# Mutating a nanobody against the small subunit of acetolactate synthase

The binder covers a patch of the acetolactate synthase small subunit from a Chloroflexota bacterium, made up of part of a helix, a neighbouring strand and the loops adjoining them. It is a nanobody of 120 residues, numbered sequentially rather than by an antibody scheme. All structures here are predicted, and every verdict on binding is computed from their interfaces, not measured.

Target sequence: MKVSRNGSRQTIAALVEDRPGVLTRVASLFRRRGYNIESLAVGTTDEQGVSRMTIVVEGTSEVGDQVAKQLDKLIDVINAAVLDSTESIDRELALIKVVARPDQRREILDVAEIFRASVVDLSVSSLIIQITAANETIEALTDNLRPYGILEMVRTGAIALVRGEDTTQVVEFEDDELRRFHMGSGRIPTGQLPHLSD

Starting nanobody: EVQLVESGGGLVQAGGSLRLSCAASGFTFSDYVMYWYRQAPGKEREWVAAIDSDGDTAYADSVKGRFTISRDNSKNTVYLQMNSLKPEDTAVYYCNVLITDDGGIPTDYWGQGTQVTVSS

The predicted pose of the binder on its target:
């Protein structure tokens, strides 16, 4: 199988109220619905009491729309939207511990330099490479390091923002036609704007 | 300023022994992996031995069982004990450290080298 993850990867952003249990409620939704989560990253925003979740799921655009719609129904969720990969920037931090015999060290350092990755630890038989990049770049670096032997890897999960002047926010429209043209790379789920009474 | 100064090289007959020293300054010696490399005339520099901050060691296949790397963190000094020397061990021996800055950018630092000559 030739692996292409672009068409099967859906990125959802959600703005949430920073309250105890919000992450648990999101995780419970995903478990109950059987969504295949690739990653989930949560962090505070510049706005007091508001956090942002970036969630990557495996699936079609229809799955992405469903995830956003279901998230938007949760009481803690202020807004949820699918981020179009062509209209957004995504980044993830990864740490990769690689077998590095001293006689192979230069080769591995050359690979890291090509990917603009950093070396953050060195021992006699291993090193740790740090990279902050888009998913495809991290996958490519990992593939280039695999022949040496990857001892362990950790990833934060992707975070993402829409490009340009648009932001991720709820837009209220009086006309259904205007909903289809929501600004930014995020998509509003098909139909009327969601209400908490679902 | 990072400085590495090797000493202890010389002329020795095959089967003999030498002990090389490398005095280090300008960095927190105990935090870093220290390396020995060598370069024979007309050849590329090759790795010989390494010792990390925990005292774990590694050796090139050509020197295993004959060479021993050690360190004394109180003296900021790394050593290479070379036993059962062969003419093939003739080279300039270099001390090396790879230091990464806060941004993770690595820089290799090298000493001036010390000549080891093994006669048959």
């Amino acid at each position: 199988m030739k692996v292409s993850r672009n068409g099967s990867r859906q990125t959802i952003a959600a703005l949430v109220e920073d309250r105890p249990g919000v992450l648990t409620r999101v995780a419970s939704l995903f478990r109950r619905r059987g969504y295949n989560i690739e990653s989930l990253a949560v962090g505070t925003t510049d706005e007091q009491g508001v956090s942002r979740m970036t969630i990557v799921v495996e699936g079609t655009s229809e799955v992405g729309d469903q995830v956003a719609k279901q998230l938007d129904k949760l009481i803690d969720v202020i807004n949820a939207a699918v981020l179009d990969s062509t209209e957004s920037i995504d980044r993830e931090l990864a740490l990769i511990k690689v077998v590095a015999r001293p006689d192979q060290r230069r080769e591995i350092l050359d690979v890291a330099e090509i990917f603009r990755a950093s070396v953050v630890d060195l021992s006699v038989s291993s090193l740790i490479i740090q990279i902050t990049a888009a998913n495809e770049t991290i996958e490519a670096l990992t593939d280039n390091l695999r022949p040496y032997g990857i001892l362990e890897m950790v990833r934060t999960g992707a975070i993402a923002l829409v490009r340009g002047e648009d932001t991720t926010q709820v837009v209220e429209f009086e006309d259904d036609e205007l909903r289809r043209f929501h600004m930014g790379s995020g998509r509003i789920p098909t139909g009327q704007l969601p209400h908490l009474s679902d | 300023e990072v400085q590495l100064v090797e000493s202890g090289g010389g002329l020795v007959q095959a089967g003999g022994s030498l002990r090389l020293s490398c005095a280090a300054s300008g960095f927190t010696f105990s935090d870093y992996v220290m390396y020995w490399y060598r370069q024979a005339p007309g050849k590329e520099r090759e790795w010989v031995a390494a010792i990390d901050s925990d005292g774990d060691t590694a050796y090139a296949d050509s020197v295993k069982g004959r060479f021993t790397i050690s360190r004394d963190n109180s003296k900021n000094t790394v050593y290479l004990q070379m036993n059962s020397l062969k003419p093939e061990d003739t080279a300039v021996y270099y001390c090396n450290v790879l230091i990464t800055d806060d941004g993770g950018i690595p820089t290799d630092y090298w000493g001036q080298g010390t000549q080891v000559t093994v006669s048959s």

Each variant is made from, and compared with, the incumbent, the best design up to that point.

## A58->L

Binder A58, in CDR2, only grazes target P102 and V124. With leucine in its place, computed binding goes up, and the variant becomes the incumbent. L58 packs against both residues, so its longer hydrocarbon side chain probably fills space that alanine leaves open.

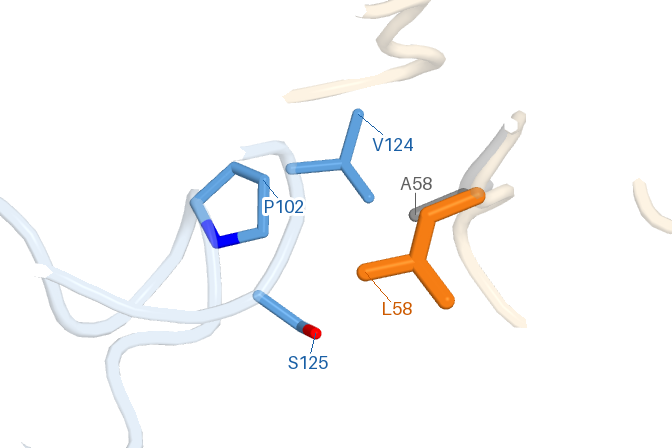
A58->L beside target P102, V124 and S125, with the old side chain gray, the new one orange and target residues blue. Only one of the repeated predictions is pictured each time, with dashes for its possible hydrogen bonds; the text follows the consensus of the predictions, so the two can differ.

## D52->L

In CDR2, binder D52 rests against target V124. The leucine variant is predicted to bind far worse and is dropped. It yields no reliable pose to inspect. Leucine might seem a natural partner for valine, but aspartate may offer a size or polarity that this loop needs.

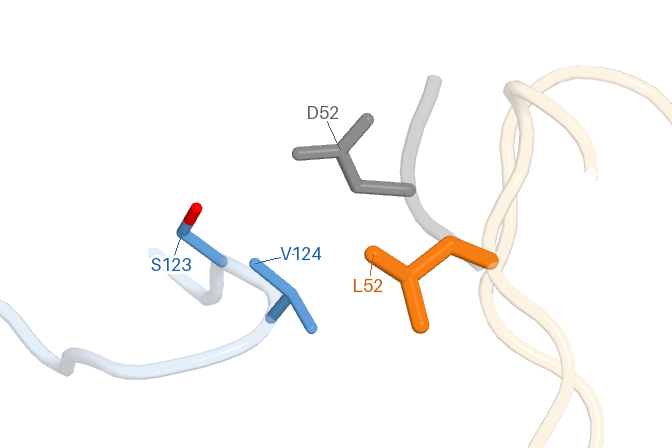
D52->L with target S123 and V124.

## T100->I

Binder T100, in CDR3, packs against V119 on the target strand. Isoleucine is predicted to improve binding and is carried forward. The partner is still V119. Isoleucine keeps threonine's beta-branched shape while exchanging the hydroxyl for more hydrocarbon, which plausibly suits a valine neighbour.

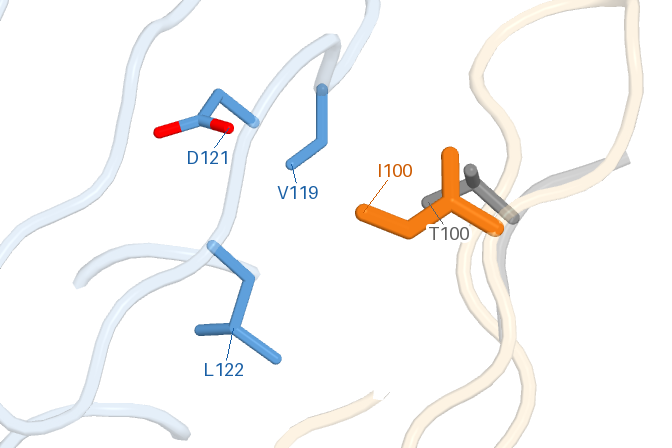
T100->I with target V119, D121 and L122.

## G103->T

The backbone of binder G103, in CDR3, hydrogen-bonds to target S118. Threonine leaves computed binding about the same, and the incumbent stays. The bond survives, as a main-chain contact can, and the added side chain seems to contribute little. Elsewhere, binder D108 loses a salt bridge to target R106 without evident cost.

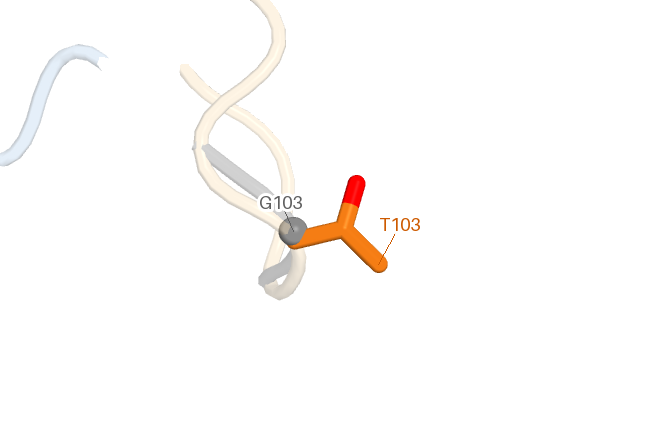
G103->T, with no target residue near enough to be drawn.

## L58->Q

Binder L58 lies against target P102 and V124. When it becomes glutamine, the modelled interaction gets weaker, so leucine remains. Q58 reaches V124 but no longer packs on P102. A polar amide is probably a poorer match for these two nonpolar residues.

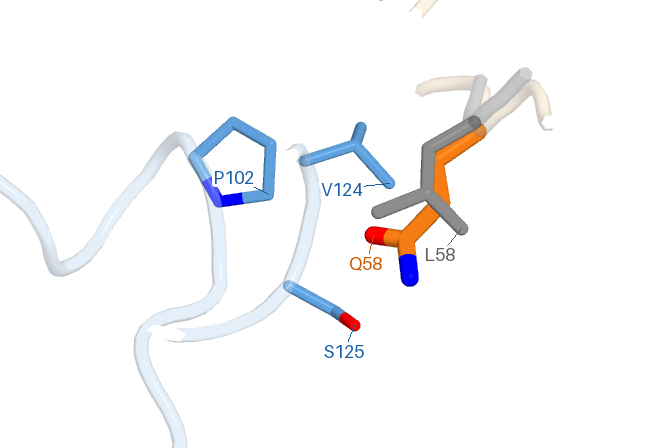
L58->Q with target P102, V124 and S125.

## Y35->F/L98->D

Binder Y35, in CDR1, packs on target P102 and R105 and hydrogen-bonds to R105, while L98, in CDR3, contacts target R105, L109 and L122. Together the mutations are expected to reduce affinity sharply, and neither is kept. No dependable pose emerges. Losing the hydroxyl could matter, as could placing a charge between two target leucines, but this variant cannot separate the effects.

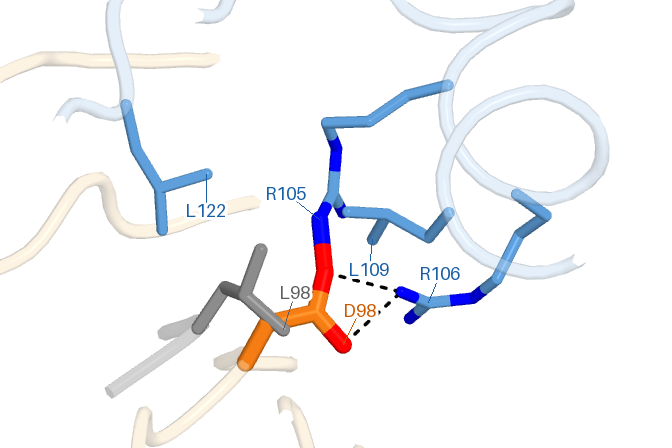
L98->D with target R105, R106, L109 and L122.

## D108->F

In the incumbent, CDR3 residue D108 forms salt bridges with target R105 and R106. Computed binding goes down with phenylalanine, and the aspartate is retained. The ring packs on target R106 and L109, while binder L58 loses contact with V124 and binder L98 with R105. The new packing apparently cannot repay the lost charge pairing and the disturbance elsewhere.

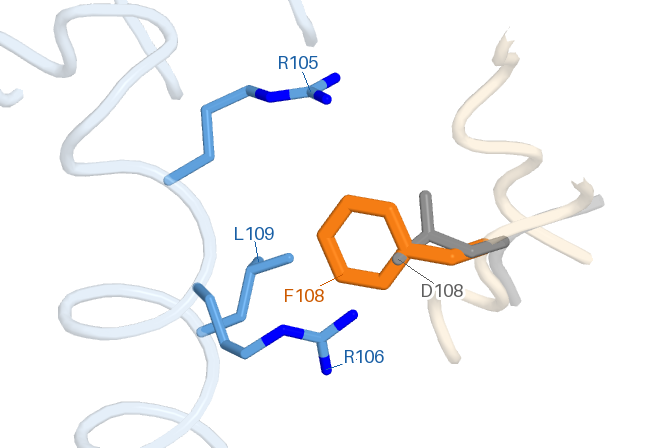
D108->F with target R105, R106 and L109.

## L58->P

Proline replaces binder L58, which spans target P102 and V124. The variant is predicted to bind worse and is set aside. Like glutamine, P58 packs only on V124. Nonpolar character alone therefore seems insufficient: proline lacks leucine's reach and also constrains the backbone.

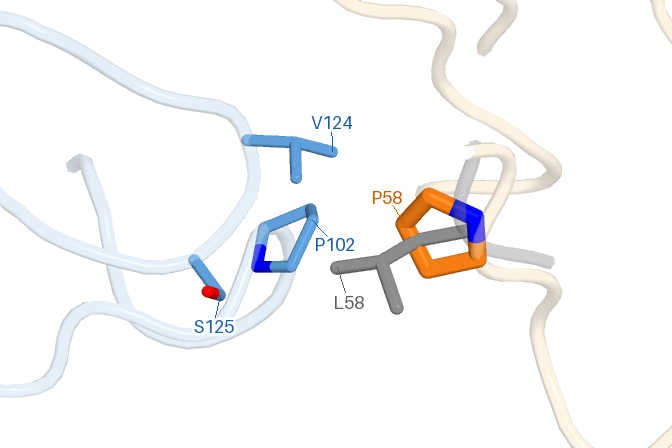
L58->P with target P102, V124 and S125.

## L98->D/P106->E

Both positions belong to CDR3, where L98 touches target R105, L109 and L122, and P106 touches target L109 and V119. The modelled interaction gets much weaker, leaving the incumbent in place. The complex cannot be placed with confidence. Despite the nearby arginines, acids are probably ill suited to this largely hydrophobic patch. Both variants containing L98->D fare badly, which casts suspicion on it, although it never appears alone.

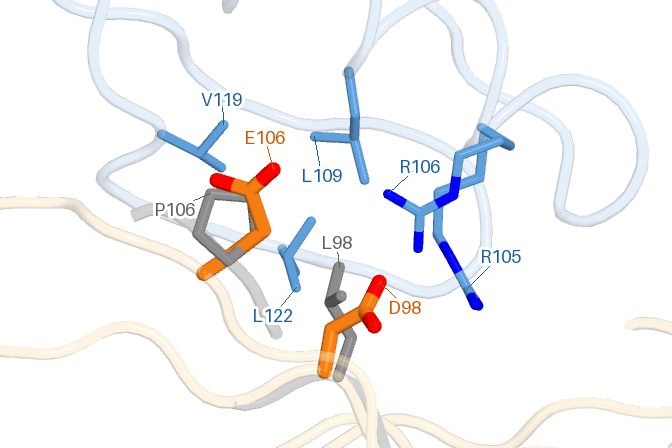
L98->D/P106->E with target R105, R106, L109, V119 and L122.

## L58->Y/I100->L

Binder L58 covers target P102 and V124, and binder I100 sits on target V119. This pair is predicted to impair binding severely and is discarded. No trustworthy pose is available to explain why. Tyrosine may be too bulky, or leucine's different branching may fit the strand poorly.

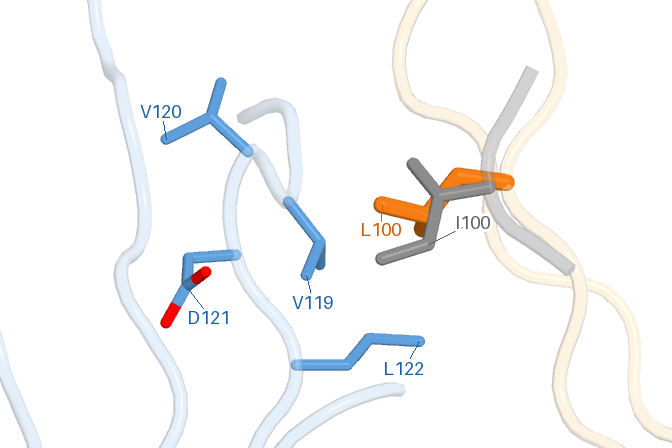
I100->L with target V119, V120, D121 and L122.

## D52->E/L98->I

Binder D52 contacts target V124, and binder L98 contacts target R105, L109 and L122. The two conservative mutations are expected to reduce affinity, so neither is adopted. E52 packs on S123 and V124 and hydrogen-bonds to the V124 backbone. However, I98 no longer reaches L109, and binder V33 loses target L122. The lost hydrophobic packing may outweigh the new bond, though neither mutation can be blamed individually.

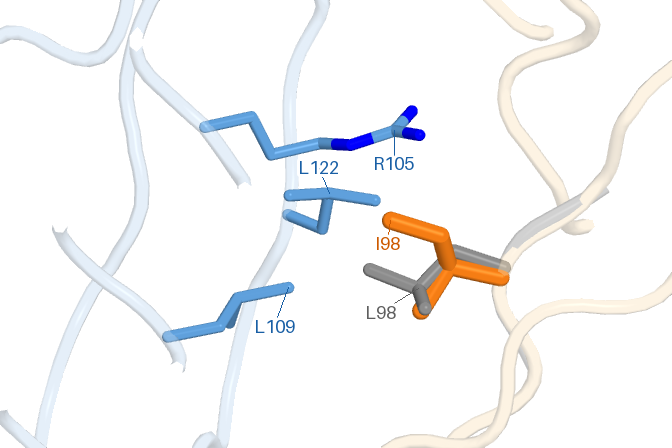
L98->I with target R105, L109 and L122.

## V33->W/D56->L

Binder V33, in CDR1, packs along target L122, S123 and V124, whereas D56, in CDR2, scarcely meets V124. Computed binding falls steeply, and the incumbent is unchanged. The prediction gives no credible pose. Tryptophan could crowd a site already occupied by valine, but a contribution from L56 cannot be excluded.

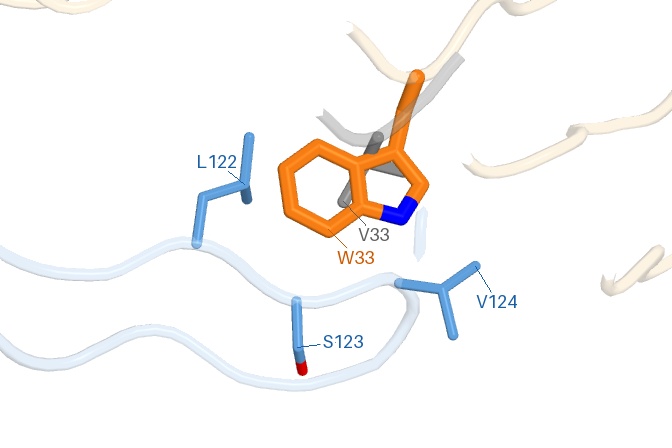
V33->W with target L122, S123 and V124.

## Y35->T/P106->G

Binder Y35 lies on target P102 and R105 and hydrogen-bonds to the latter, while binder P106 packs on target L109 and V119. The double mutant is predicted to bind better and becomes the incumbent. T35 keeps the P102 contact and the bond to R105, and the G106 backbone hydrogen-bonds to target R106. Meanwhile, R105 loses its hydrogen bond with binder N96, its packing with L98 and its salt bridge with D108. Given these losses, the contacts do not readily explain the gain. A smaller side chain or a freer loop may let the surfaces settle differently.

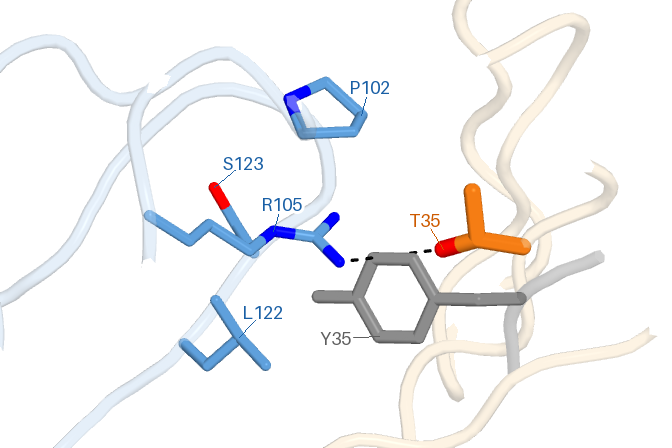
Y35->T with target P102, R105, L122 and S123.

## D56->S/G106->V

Binder D56 is at the fringe of the interface, just brushing target V124, and binder G106 makes a backbone hydrogen bond to target R106. These mutations are expected to enhance affinity, and both are carried forward. S56 remains peripheral, while V106 packs on target L109 and V119, as proline did. Binder Y37 and N96 gain hydrogen bonds to target R106 and L98 regains R105, although T35 loses P102. Restored hydrophobic packing is a plausible cause, but removing the charge at binder position 56 may also help.

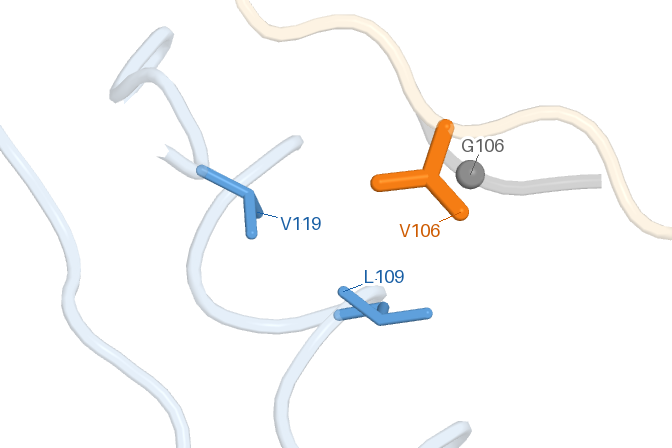
G106->V with target L109 and V119.

## V33->D

Binder V33 lies against target L122, S123 and V124. With aspartate there, the design is predicted to bind far worse, and valine stays. No convincing pose results. The likely difficulty is the cost of burying a carboxylate against a mostly nonpolar stretch.

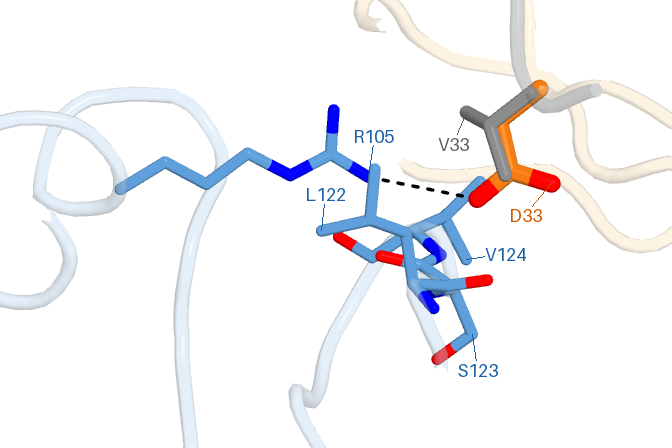
V33->D with target R105, L122, S123 and V124.

## The design as a whole

The best design is the incumbent produced by D56->S/G106->V. Relative to the start it carries Y35->T/D56->S/A58->L/T100->I/P106->V and is predicted to bind far better, although its modelled interface is only moderately confident.

Final nanobody: EVQLVESGGGLVQAGGSLRLSCAASGFTFSDYVMTWYRQAPGKEREWVAAIDSDGSTLYADSVKGRFTISRDNSKNTVYLQMNSLKPEDTAVYYCNVLIIDDGGIVTDYWGQGTQVTVSS

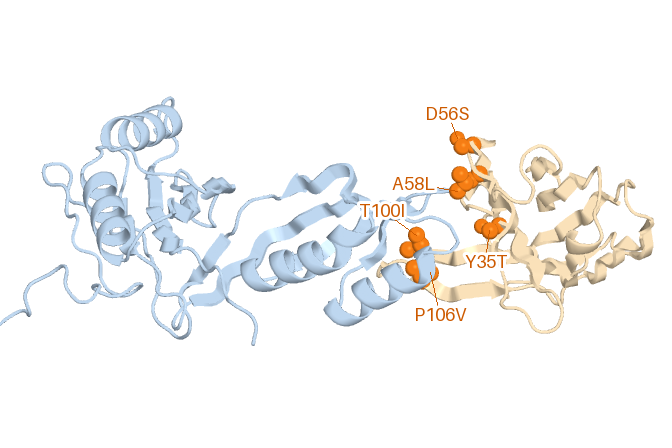
The whole final complex, with the target pale blue, the binder pale orange and side chains that differ from the start as orange spheres.

## What the target asks of a binder

The predictions favor medium-sized aliphatic side chains on two nonpolar patches. Around target P102 and V124, leucine at binder position 58 spans both residues, supported by W47 on P102, A50 on V124 and V33 along L122 to V124. Around target L109, V119 and L122, the favored set is binder L98, I100 and V106. The evidence is most direct at positions 33, 58 and 100, where single mutations isolate the effect.

The target's arginines are best met with polar partners. In the final model, binder T35 hydrogen-bonds to R105, while Y37 and N96 hydrogen-bond to R106 and D108 forms a salt bridge with it. Binder G103 and G104 hold target S118 and V119 through backbone hydrogen bonds, and position 103 tolerates threonine.

The predictions disfavor aspartate at binder position 33, glutamine or proline at 58, and replacing D52 with leucine or D108 with phenylalanine. Acids at 98 and 106 and large aromatics at 33 and 58 also look unfavorable, though they appear only in paired mutations. Added hydrophobicity is favored where it fits a nonpolar patch, while the aspartates at 52 and 108 are best left in place.